Trp112, the last residue of a VCBS repeat-containing protein from Alteromonadales, puts a broad indole ring at the binding site of this target. Nearby strands carry Leu77, Tyr94, Ile96 and the charged Arg63 and Lys110, while a loop contributes Asp67 and Tyr68.

Target sequence: MDQNFAKRVPPQLALIISKDDERRLVVATNWDEMSHIVKVEAIDETSAIFVDNSGGSQRLNIRAKGDYNGDGIEDMLLSTSNTVEGGSYHSVDYFILTRLSSEASFTLLKQW

The starting design is a 72-residue minibinder that meets this surface with helices 3 and 4.

Starting sequence: SELIARLEQNPIARQFLEEFLQAKREGNGEKIIEIFASVFDYFREEGEGGSSEAQELMDLFFRAFDEILEEQ

In silico complex, binder last:
């Protein structure tokens, strides 16, 4: 996983804390646009740490892959473990992402 | 673990857990995703109705699933 991955996934994966974040989410097209990812540290093939330009750090894990919606194209169950530098904030979120083709960007099916 | 033992006390939760463990043993990612979503839908509706037991069970499920998925 690299910085280009953040450009292909929905903006809902971003750390959303403020009212300004909520307003930006309405118009953003992808995670990178929302968070301005400045660093990606790959851990292994299923996990990486994405660092944004505001001190936020999100560990992304691919938890499972499979054709959840029956369209013949592999979907993903993801989790993010979210922290902010210098604070005690921590959260974990889960997402199911799908796409229409192997070349298309992912879209959000479910979030928890 | 204590998470699994507590989940097994509820027959519906036990059924979900058994199906999840079988899907993981088979490497069936499609089933893993389906079961994860089904647990959320089932117990979230109960928890939004004010049941604190349903919310606790849902939280226990996601923590147990996380532990199980981390096992290689």
């Amino acid at each position: 996983m690299d910085q280009n991955f953040a450009k292909r996934v929905p903006p809902q994966l971003a750390l959303i804390i403020s009212k300004d974040d909520e307003r930006r989410l309405v118009v953003a097209t992808n995670w990178d646009e929302m968070s301005h990812i400045v660093k990606v540290e790959a851990i292994d093939e299923t996990s990486a740490i994405f660092v944004d330009n505001s001190g936020g750090s999100q560990r992304l894990n691919i938890r499972a892959k499979g054709d959840y919606n029956g369209d013949g194209i592999e979907d993903m169950l993801l989790s993010t473990s979210n922290t902010v530098e210098g604070g005690s904030y921590h959260s974990v979120d889960y997402f199911i992402l799908t796409r229409l083709s192997s070349e298309a960007s992912f879209t959000l099916l479910k979030q928890w | 673990s204590e998470l699994i033992a507590r989940l097994e006390q509820n027959p519906i939760a036990r059924q979900f857990l058994e199906e999840f463990l079988q899907a993981k043993r088979e490497g069936n990612g499609e089933k893993i995703i389906e079961i994860f979503a089904s647990v959320f839908d089932y117990f979230r509706e109960e928890g939004e109705g004010g049941s604190s037991e349903a919310q606790e069970l849902m939280d226990l499920f996601f923590r147990a699933f996380d532990e199980i998925l981390e096992e290689q």

All structures and binding effects described here are computed, not measured. Each mutant is made from, and compared with, the best design so far, called the parent. Substitutions are always in the binder.

Q: What happens with phenylalanine 40 to leucine in helix 3 and methionine 58 to tyrosine in helix 4?

A: The pair is predicted to be harmless but no help, so the parent stays. Leu40 keeps the phenylalanine's contact with the target's Trp112 and also reaches Tyr94, suggesting that a nonaromatic hydrophobe can serve here. Neither residue at 58 engages the target consistently.

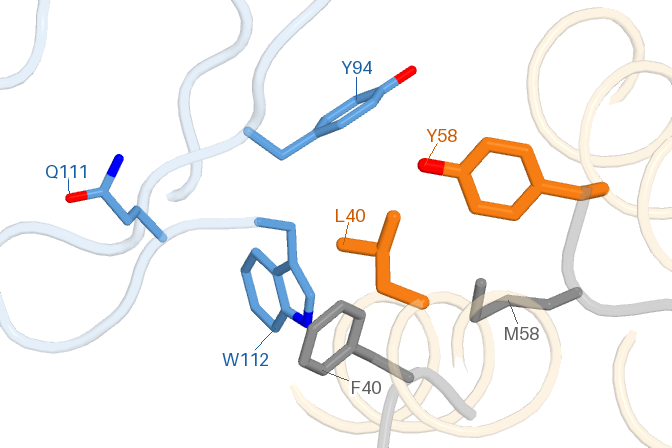
Phenylalanine 40 to leucine and methionine 58 to tyrosine are shown with the target's Tyr94, Gln111 and Trp112 in blue, old side chains in gray and new ones in orange. In every panel, a dashed line is a polar contact in that particular model; only those that persist from model to model count as bonds in the text.

Q: How about glutamate 30 to proline with alanine 37 to arginine, both in helix 3?

A: This mutant ranks worse, and its placement is uncertain. In the parent, Glu30 lies against the target's Gly66 and Asp67, and Ala37 against Tyr68 and Trp112. Proline may distort the helix, or arginine may crowd the rings.

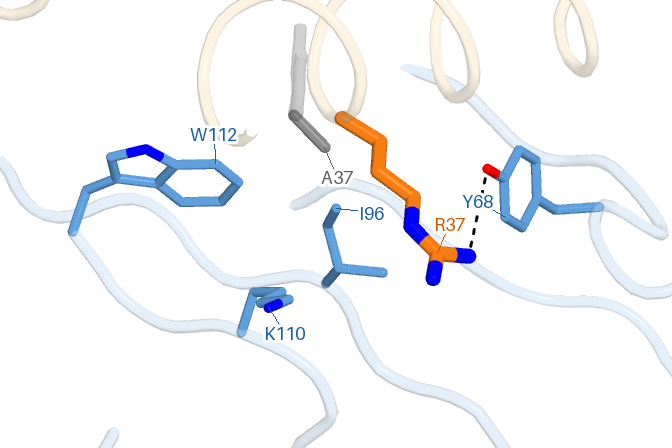
Alanine 37 to arginine is shown with the target's Tyr68, Ile96, Lys110 and Trp112.

Q: What does glutamate 30 to arginine do alongside leucine 69 to phenylalanine in helix 4?

A: The mutant outperforms the parent in silico and replaces it. Arg30 hydrogen-bonds to the backbone of the target's Asp67 and removes a negative charge from beside that acid. Where Leu69 only grazed the target's Arg63, the larger Phe69 rests against Arg63, Leu77 and Tyr94. Either substitution could account for the gain.

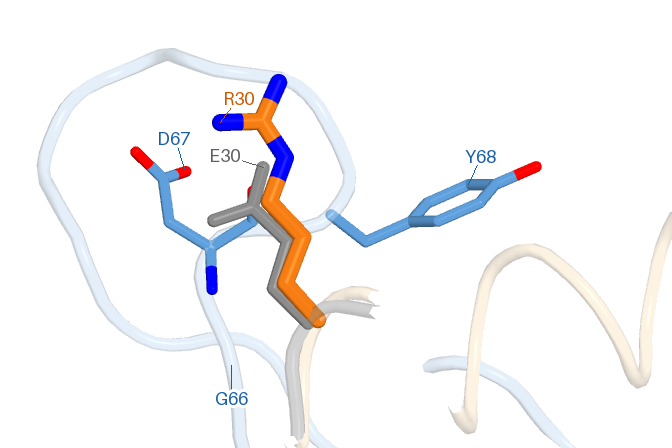
Glutamate 30 to arginine is shown with the target's Gly66, Asp67 and Tyr68.

Q: How does glycine 29 to lysine fare with alanine 37 to glycine, both in helix 3?

A: It comes out far behind in the prediction, with no reliable binding mode. Gly29 skims the target's Ala64, Lys65 and Gly66, where lysine may not fit. Glycine at 37 removes the methyl group touching the target's Tyr68, Lys110 and Trp112, and may also loosen the helix.

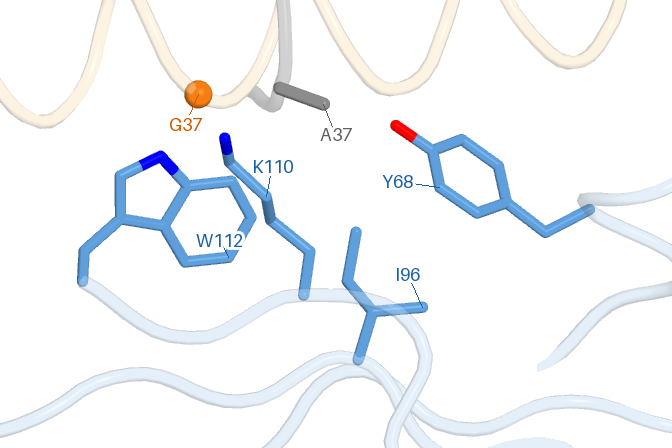
Alanine 37 to glycine is shown with the target's Tyr68, Ile96, Lys110 and Trp112.

Q: And glycine 29 to threonine alone?

A: This ranks far worse, and the binder cannot be placed with confidence. Both replacements of Gly29 add a side chain where the helix passes the target's Lys65 and Gly66, so the light contact there probably reflects a lack of room.

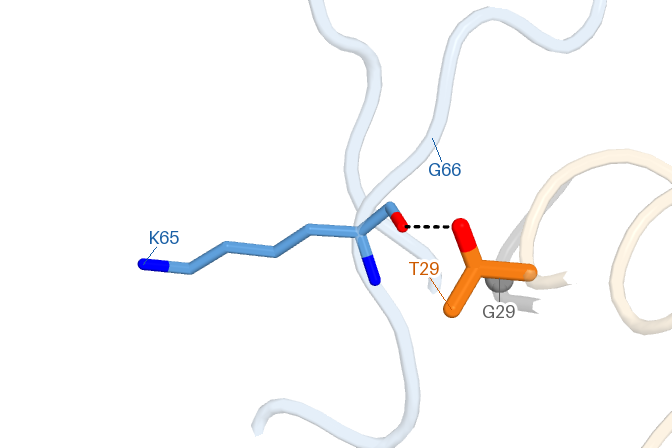
Glycine 29 to threonine is shown with the target's Lys65 and Gly66.

Q: What follows from phenylalanine 36 to leucine in helix 3 with aspartate 66 to leucine in helix 4?

A: The pair is predicted to be very harmful, leaving the complex poorly defined. Phe36 sits among the target's Leu77, Tyr94 and Trp112. The binder's Asp66 makes a salt bridge to the target's Arg63 and a hydrogen bond to Tyr94. This mutant cannot tell us which substitution is responsible.

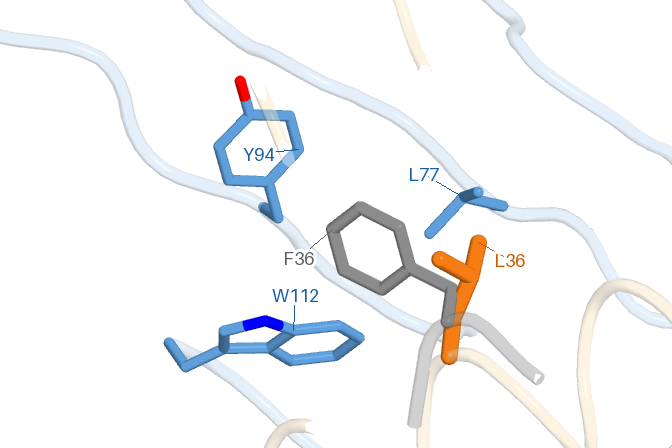
Phenylalanine 36 to leucine is shown with the target's Leu77, Tyr94 and Trp112.

Q: What about isoleucine 32 to tryptophan and phenylalanine 40 to methionine, both in helix 3?

A: The mutant underperforms in silico. Position 32 still touches the target's Ala64, and position 40 still touches Trp112, so the larger ring at 32 finds no new partner. The binder gains contacts elsewhere with Trp112 and Arg63, but its Phe69 leaves the target's Leu77 and Tyr94, a loss that may outweigh them.

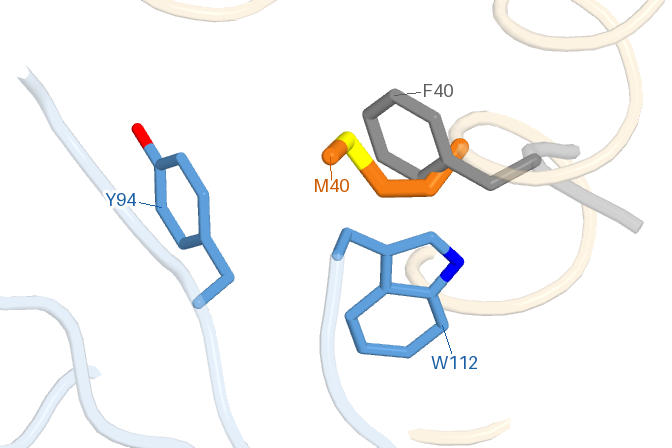
Phenylalanine 40 to methionine is shown with the target's Tyr94 and Trp112.

Q: How do glutamate 34 to lysine and alanine 37 to valine affect helix 3?

A: Predicted binding is essentially unchanged, and the parent stays. Lys34 leans on the target's Tyr68 as glutamate did, hinting that charge matters little there. Val37 keeps alanine's contacts with the target's Tyr68, Lys110 and Trp112, although the binder's Asp41 loses its salt bridge to Lys110.

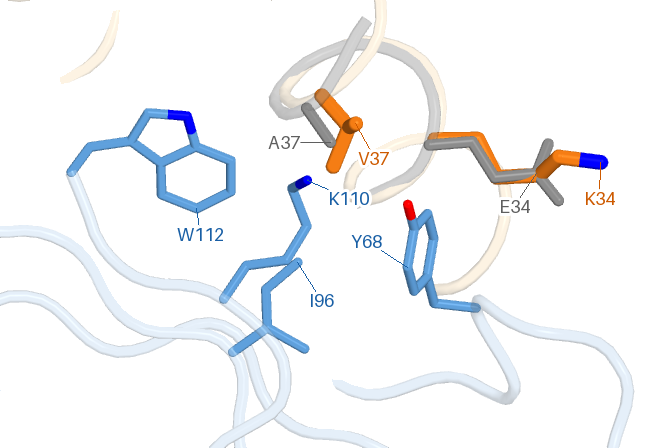
Alanine 37 to valine and glutamate 34 to lysine are shown with the target's Tyr68, Ile96, Lys110 and Trp112.

Q: What comes of isoleucine 33 to methionine with phenylalanine 36 to leucine, a turn apart in helix 3?

A: The combination is predicted to boost binding greatly and becomes the parent. Met33 keeps isoleucine's contacts with the target's Lys65, Tyr68, Leu77 and Ile96, trading Ala64 for Gly66 and Met76. Leu36 retains the phenylalanine's partners. The binder's Phe40 and Phe62 gain interactions with the target's Tyr94 as Phe69 lets go of it, and Asp41 hydrogen-bonds to Trp112. A flexible methionine beside a smaller leucine may let the helix settle more closely, though their contributions cannot be separated.

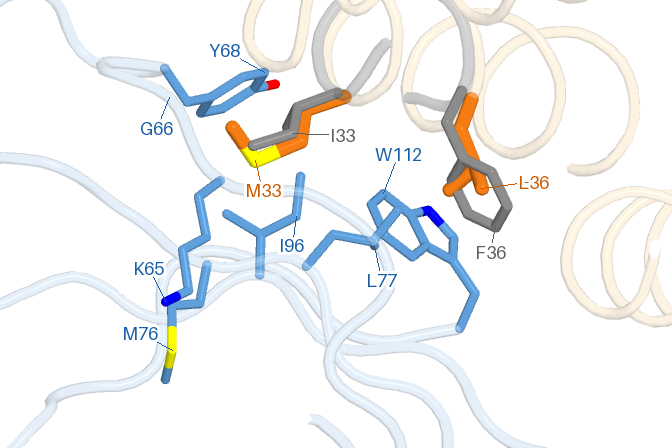
Isoleucine 33 to methionine and phenylalanine 36 to leucine are shown with the target's Gly66, Tyr68, Met76, Leu77, Ile96 and Trp112.

Q: What is the effect of arginine 30 to glutamate with methionine 33 to alanine?

A: The mutant ranks far worse and docks differently. Glu30 now forms a salt bridge with the target's Arg63, away from Asp67, while Ala33 lies against Arg63 and Tyr94. Alanine is probably too short to fill methionine's hydrophobic niche, though the charge reversal may contribute.

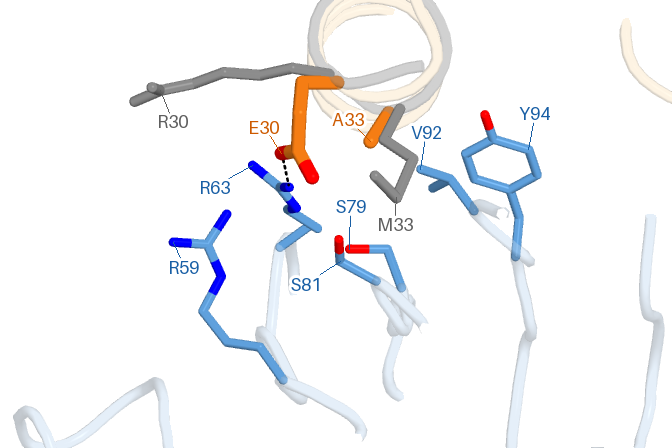
Methionine 33 to alanine and arginine 30 to glutamate are shown near the target's Arg63, Val92 and Tyr94, with the old binder laid onto the new pose.

Q: And methionine 33 to threonine with phenylalanine 40 to tryptophan?

A: This comes out far behind in the prediction, without a trustworthy docking. Short, polar threonine seems ill suited to methionine's place against the target's Leu77 and Ile96. Tryptophan may also be too bulky for phenylalanine's spot by Tyr94 and Trp112.

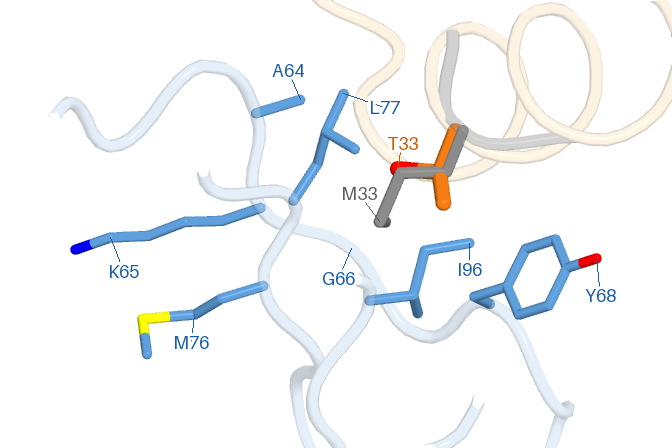
Methionine 33 to threonine is shown with the target's Tyr68, Met76, Leu77 and Ile96.

Q: How does phenylalanine 40 to tyrosine do with glutamate 70 to methionine in helix 4?

A: The pair is predicted to diminish binding sharply. Neutral Met70 merely brushes the target's Arg63, forfeiting glutamate's salt bridge. Tyr40 still meets the target's Trp112 but no longer Tyr94. The binder's Leu36 also loses Tyr94, and its Ala37 and Asp41 lose Trp112, so both helices appear affected.

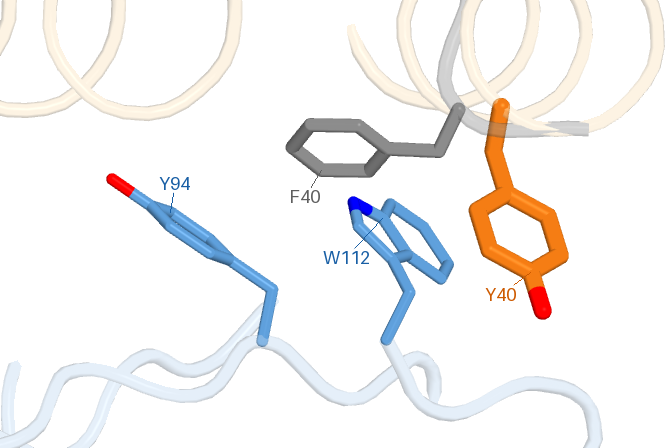
Phenylalanine 40 to tyrosine is shown with the target's Tyr94 and Trp112.

Q: What about arginine 44 to methionine in helix 3 with phenylalanine 62 to aspartate in helix 4?

A: The mutant underperforms badly in silico. Met44 rests on the target's Trp112, which arginine only grazed. Asp62 hydrogen-bonds to the target's Tyr94 but gives up phenylalanine's packing against Val92, Tyr94 and Trp112, and the binder's Leu36 loses both rings too. A short acid may cover this surface poorly, and the target's nearby Asp93 could repel it.

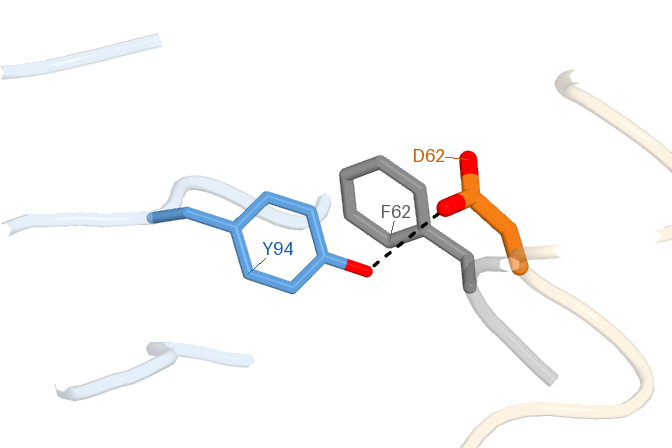
Phenylalanine 62 to aspartate is shown with the target's Tyr94, with the old binder laid onto the new pose.

Q: What does phenylalanine 69 to leucine do by itself?

A: It ranks far worse. Leucine touches the target's Arg63 but falls short of Leu77, while the binder's Phe62 and Phe65 lose Val92 and Tyr94, respectively. The ring's reach seems to steady helix 4, suggesting that it contributed to the earlier gain alongside Arg30.

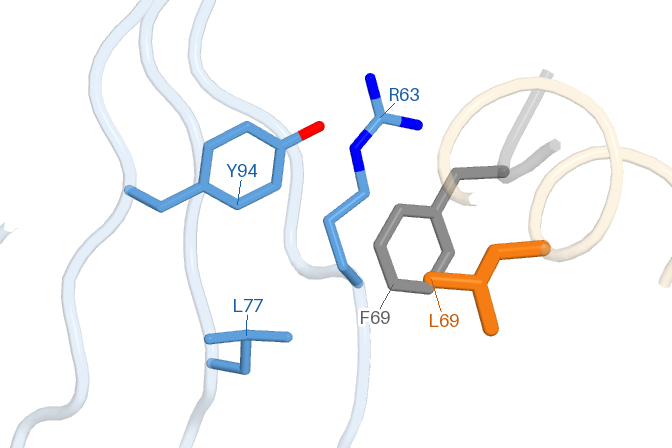
Phenylalanine 69 to leucine is shown with the target's Arg63, Leu77 and Tyr94.

Q: And aspartate 66 to leucine by itself?

A: This substitution is predicted to be very harmful, and the binder's position becomes doubtful. Leucine cannot replace the salt bridge to the target's Arg63, which likely anchors helix 4. The same loss could explain the earlier poor result when Leu66 accompanied Leu36.

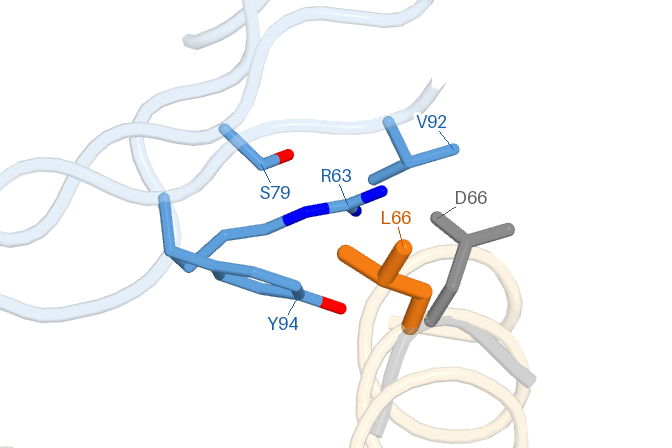
Aspartate 66 to leucine is shown near the target's Arg63, Val92 and Tyr94, with the mutant laid onto the parent's pose.

Q: What happens with arginine 30 to glutamate and glutamate 34 to proline?

A: The mutant falls far behind in the prediction, with no dependable arrangement on the target. Glutamate cannot donate arginine's hydrogen bond to the backbone of the target's Asp67. Proline replaces a residue lying against Tyr68 and may break helix 3. Since the starting design docks with Glu30, proline is the stronger suspect.

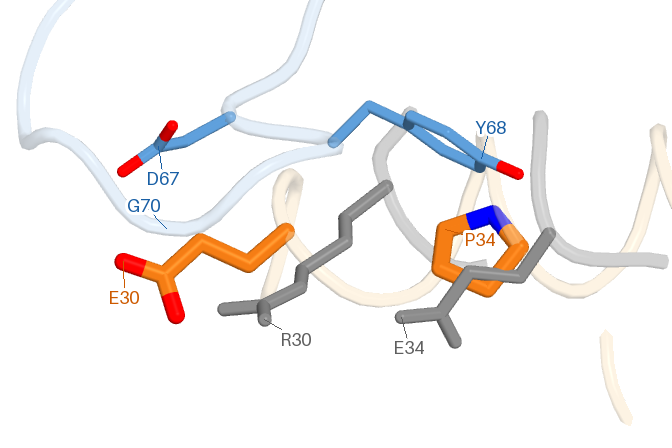
Arginine 30 to glutamate and glutamate 34 to proline are shown with the target's Asp67, Tyr68 and Gly70.

Q: How does phenylalanine 40 to tyrosine fare with arginine 44 to tryptophan?

A: It ranks far worse. Trp44 finds no lasting partner, where arginine grazed the target's Gln111 and Trp112. Tyr40 again loses the target's Tyr94, and the binder's Ala37 and Asp41 again part from Trp112. The repetition suggests that the added hydroxyl fits poorly, although tyrosine is never tested alone.

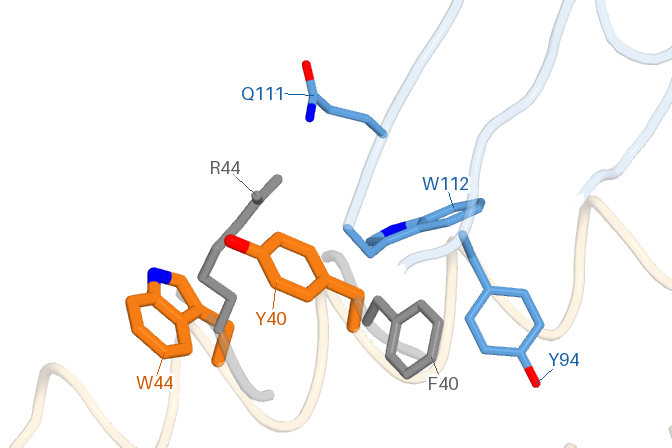
Phenylalanine 40 to tyrosine and arginine 44 to tryptophan are shown with the target's Tyr94, Gln111 and Trp112.

Q: What about arginine 30 to asparagine with arginine 44 to histidine?

A: The mutant underperforms in silico. Asn30 preserves the hydrogen bond to the backbone of the target's Asp67 and touches Gly66, but has no positive charge to complement the acid. His44 makes no consistent contact. Binder contacts with the target's Tyr68, Val92 and Lys110 also lapse, so the cause is hard to assign.

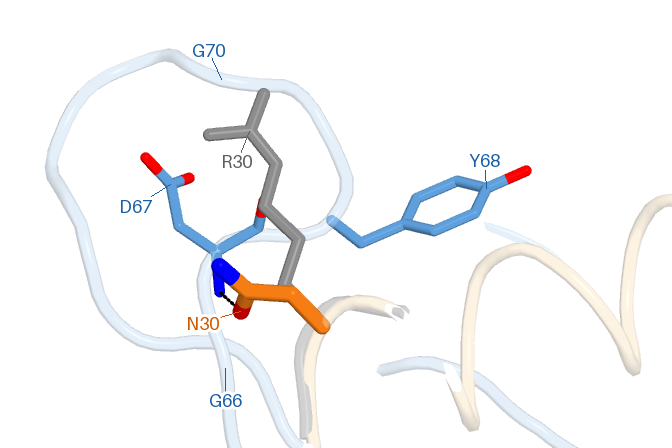
Arginine 30 to asparagine is shown with the target's Gly66, Asp67, Tyr68 and Gly70.

Q: What does phenylalanine 62 to lysine do?

A: It is predicted to be helpful and becomes the parent. Lys62 gives up the target's Val92, but still lies against Tyr94 and Trp112 and keeps its main-chain hydrogen bond to Tyr94. It adds a salt bridge to Asp93 and a hydrogen bond to the backbone of Trp112. The binder's Arg44 now bonds to the backbone of the target's Gln111, and Met58 reaches Trp112. Unlike aspartate, lysine offers both a long nonpolar stem and a complementary charge, which probably explains the gain.

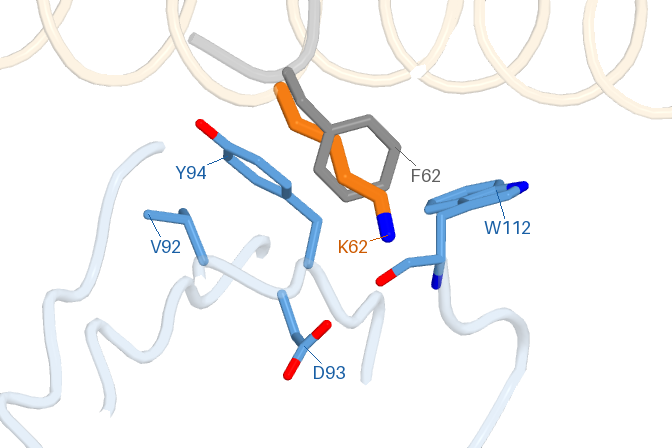
Phenylalanine 62 to lysine is shown with the target's Val92, Asp93, Tyr94 and Trp112.

This mutant is the best design overall, ranking far better than the start with a confidently predicted interface. It carries Arg30, Met33, Leu36, Lys62 and Phe69.

Final sequence: SELIARLEQNPIARQFLEEFLQAKREGNGRKIMEILASVFDYFREEGEGGSSEAQELMDLFKRAFDEIFEEQ

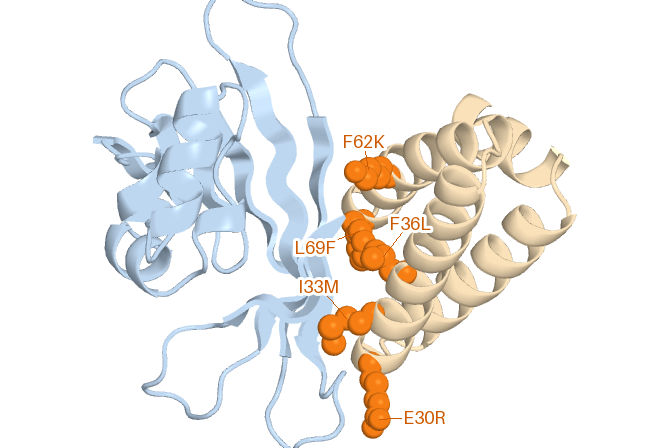
The final complex is shown with the target in pale blue, the binder in pale orange and the side chains that differ from the start as orange spheres.

Q: What does this target want from a binder?

A: The predictions favor a close-fitting hydrophobic face on helix 3. Methionine at 33, paired with leucine at 36, covers the target's Tyr68, Leu77, Tyr94 and Ile96. Position 37 suits alanine or valine, and position 40 suits phenylalanine, or leucine in the starting design, against the target's Trp112. On helix 4, phenylalanine at 69 spans the target's Arg63 and Leu77.

Around that core, the predictions favor complementary charges: binder Asp66 and Glu70 for the target's Arg63, Asp41 for Lys110, Lys62 for Asp93, and Arg30 beside Asp67.

The clearest things to avoid, from single substitutions, are replacing the binder's Gly29, shrinking Phe69 and making Asp66 hydrophobic. Paired substitutions argue more tentatively against proline in helix 3, short side chains at 33, tyrosine or tryptophan at 40, an acid at 62 and loss of the charge at 70.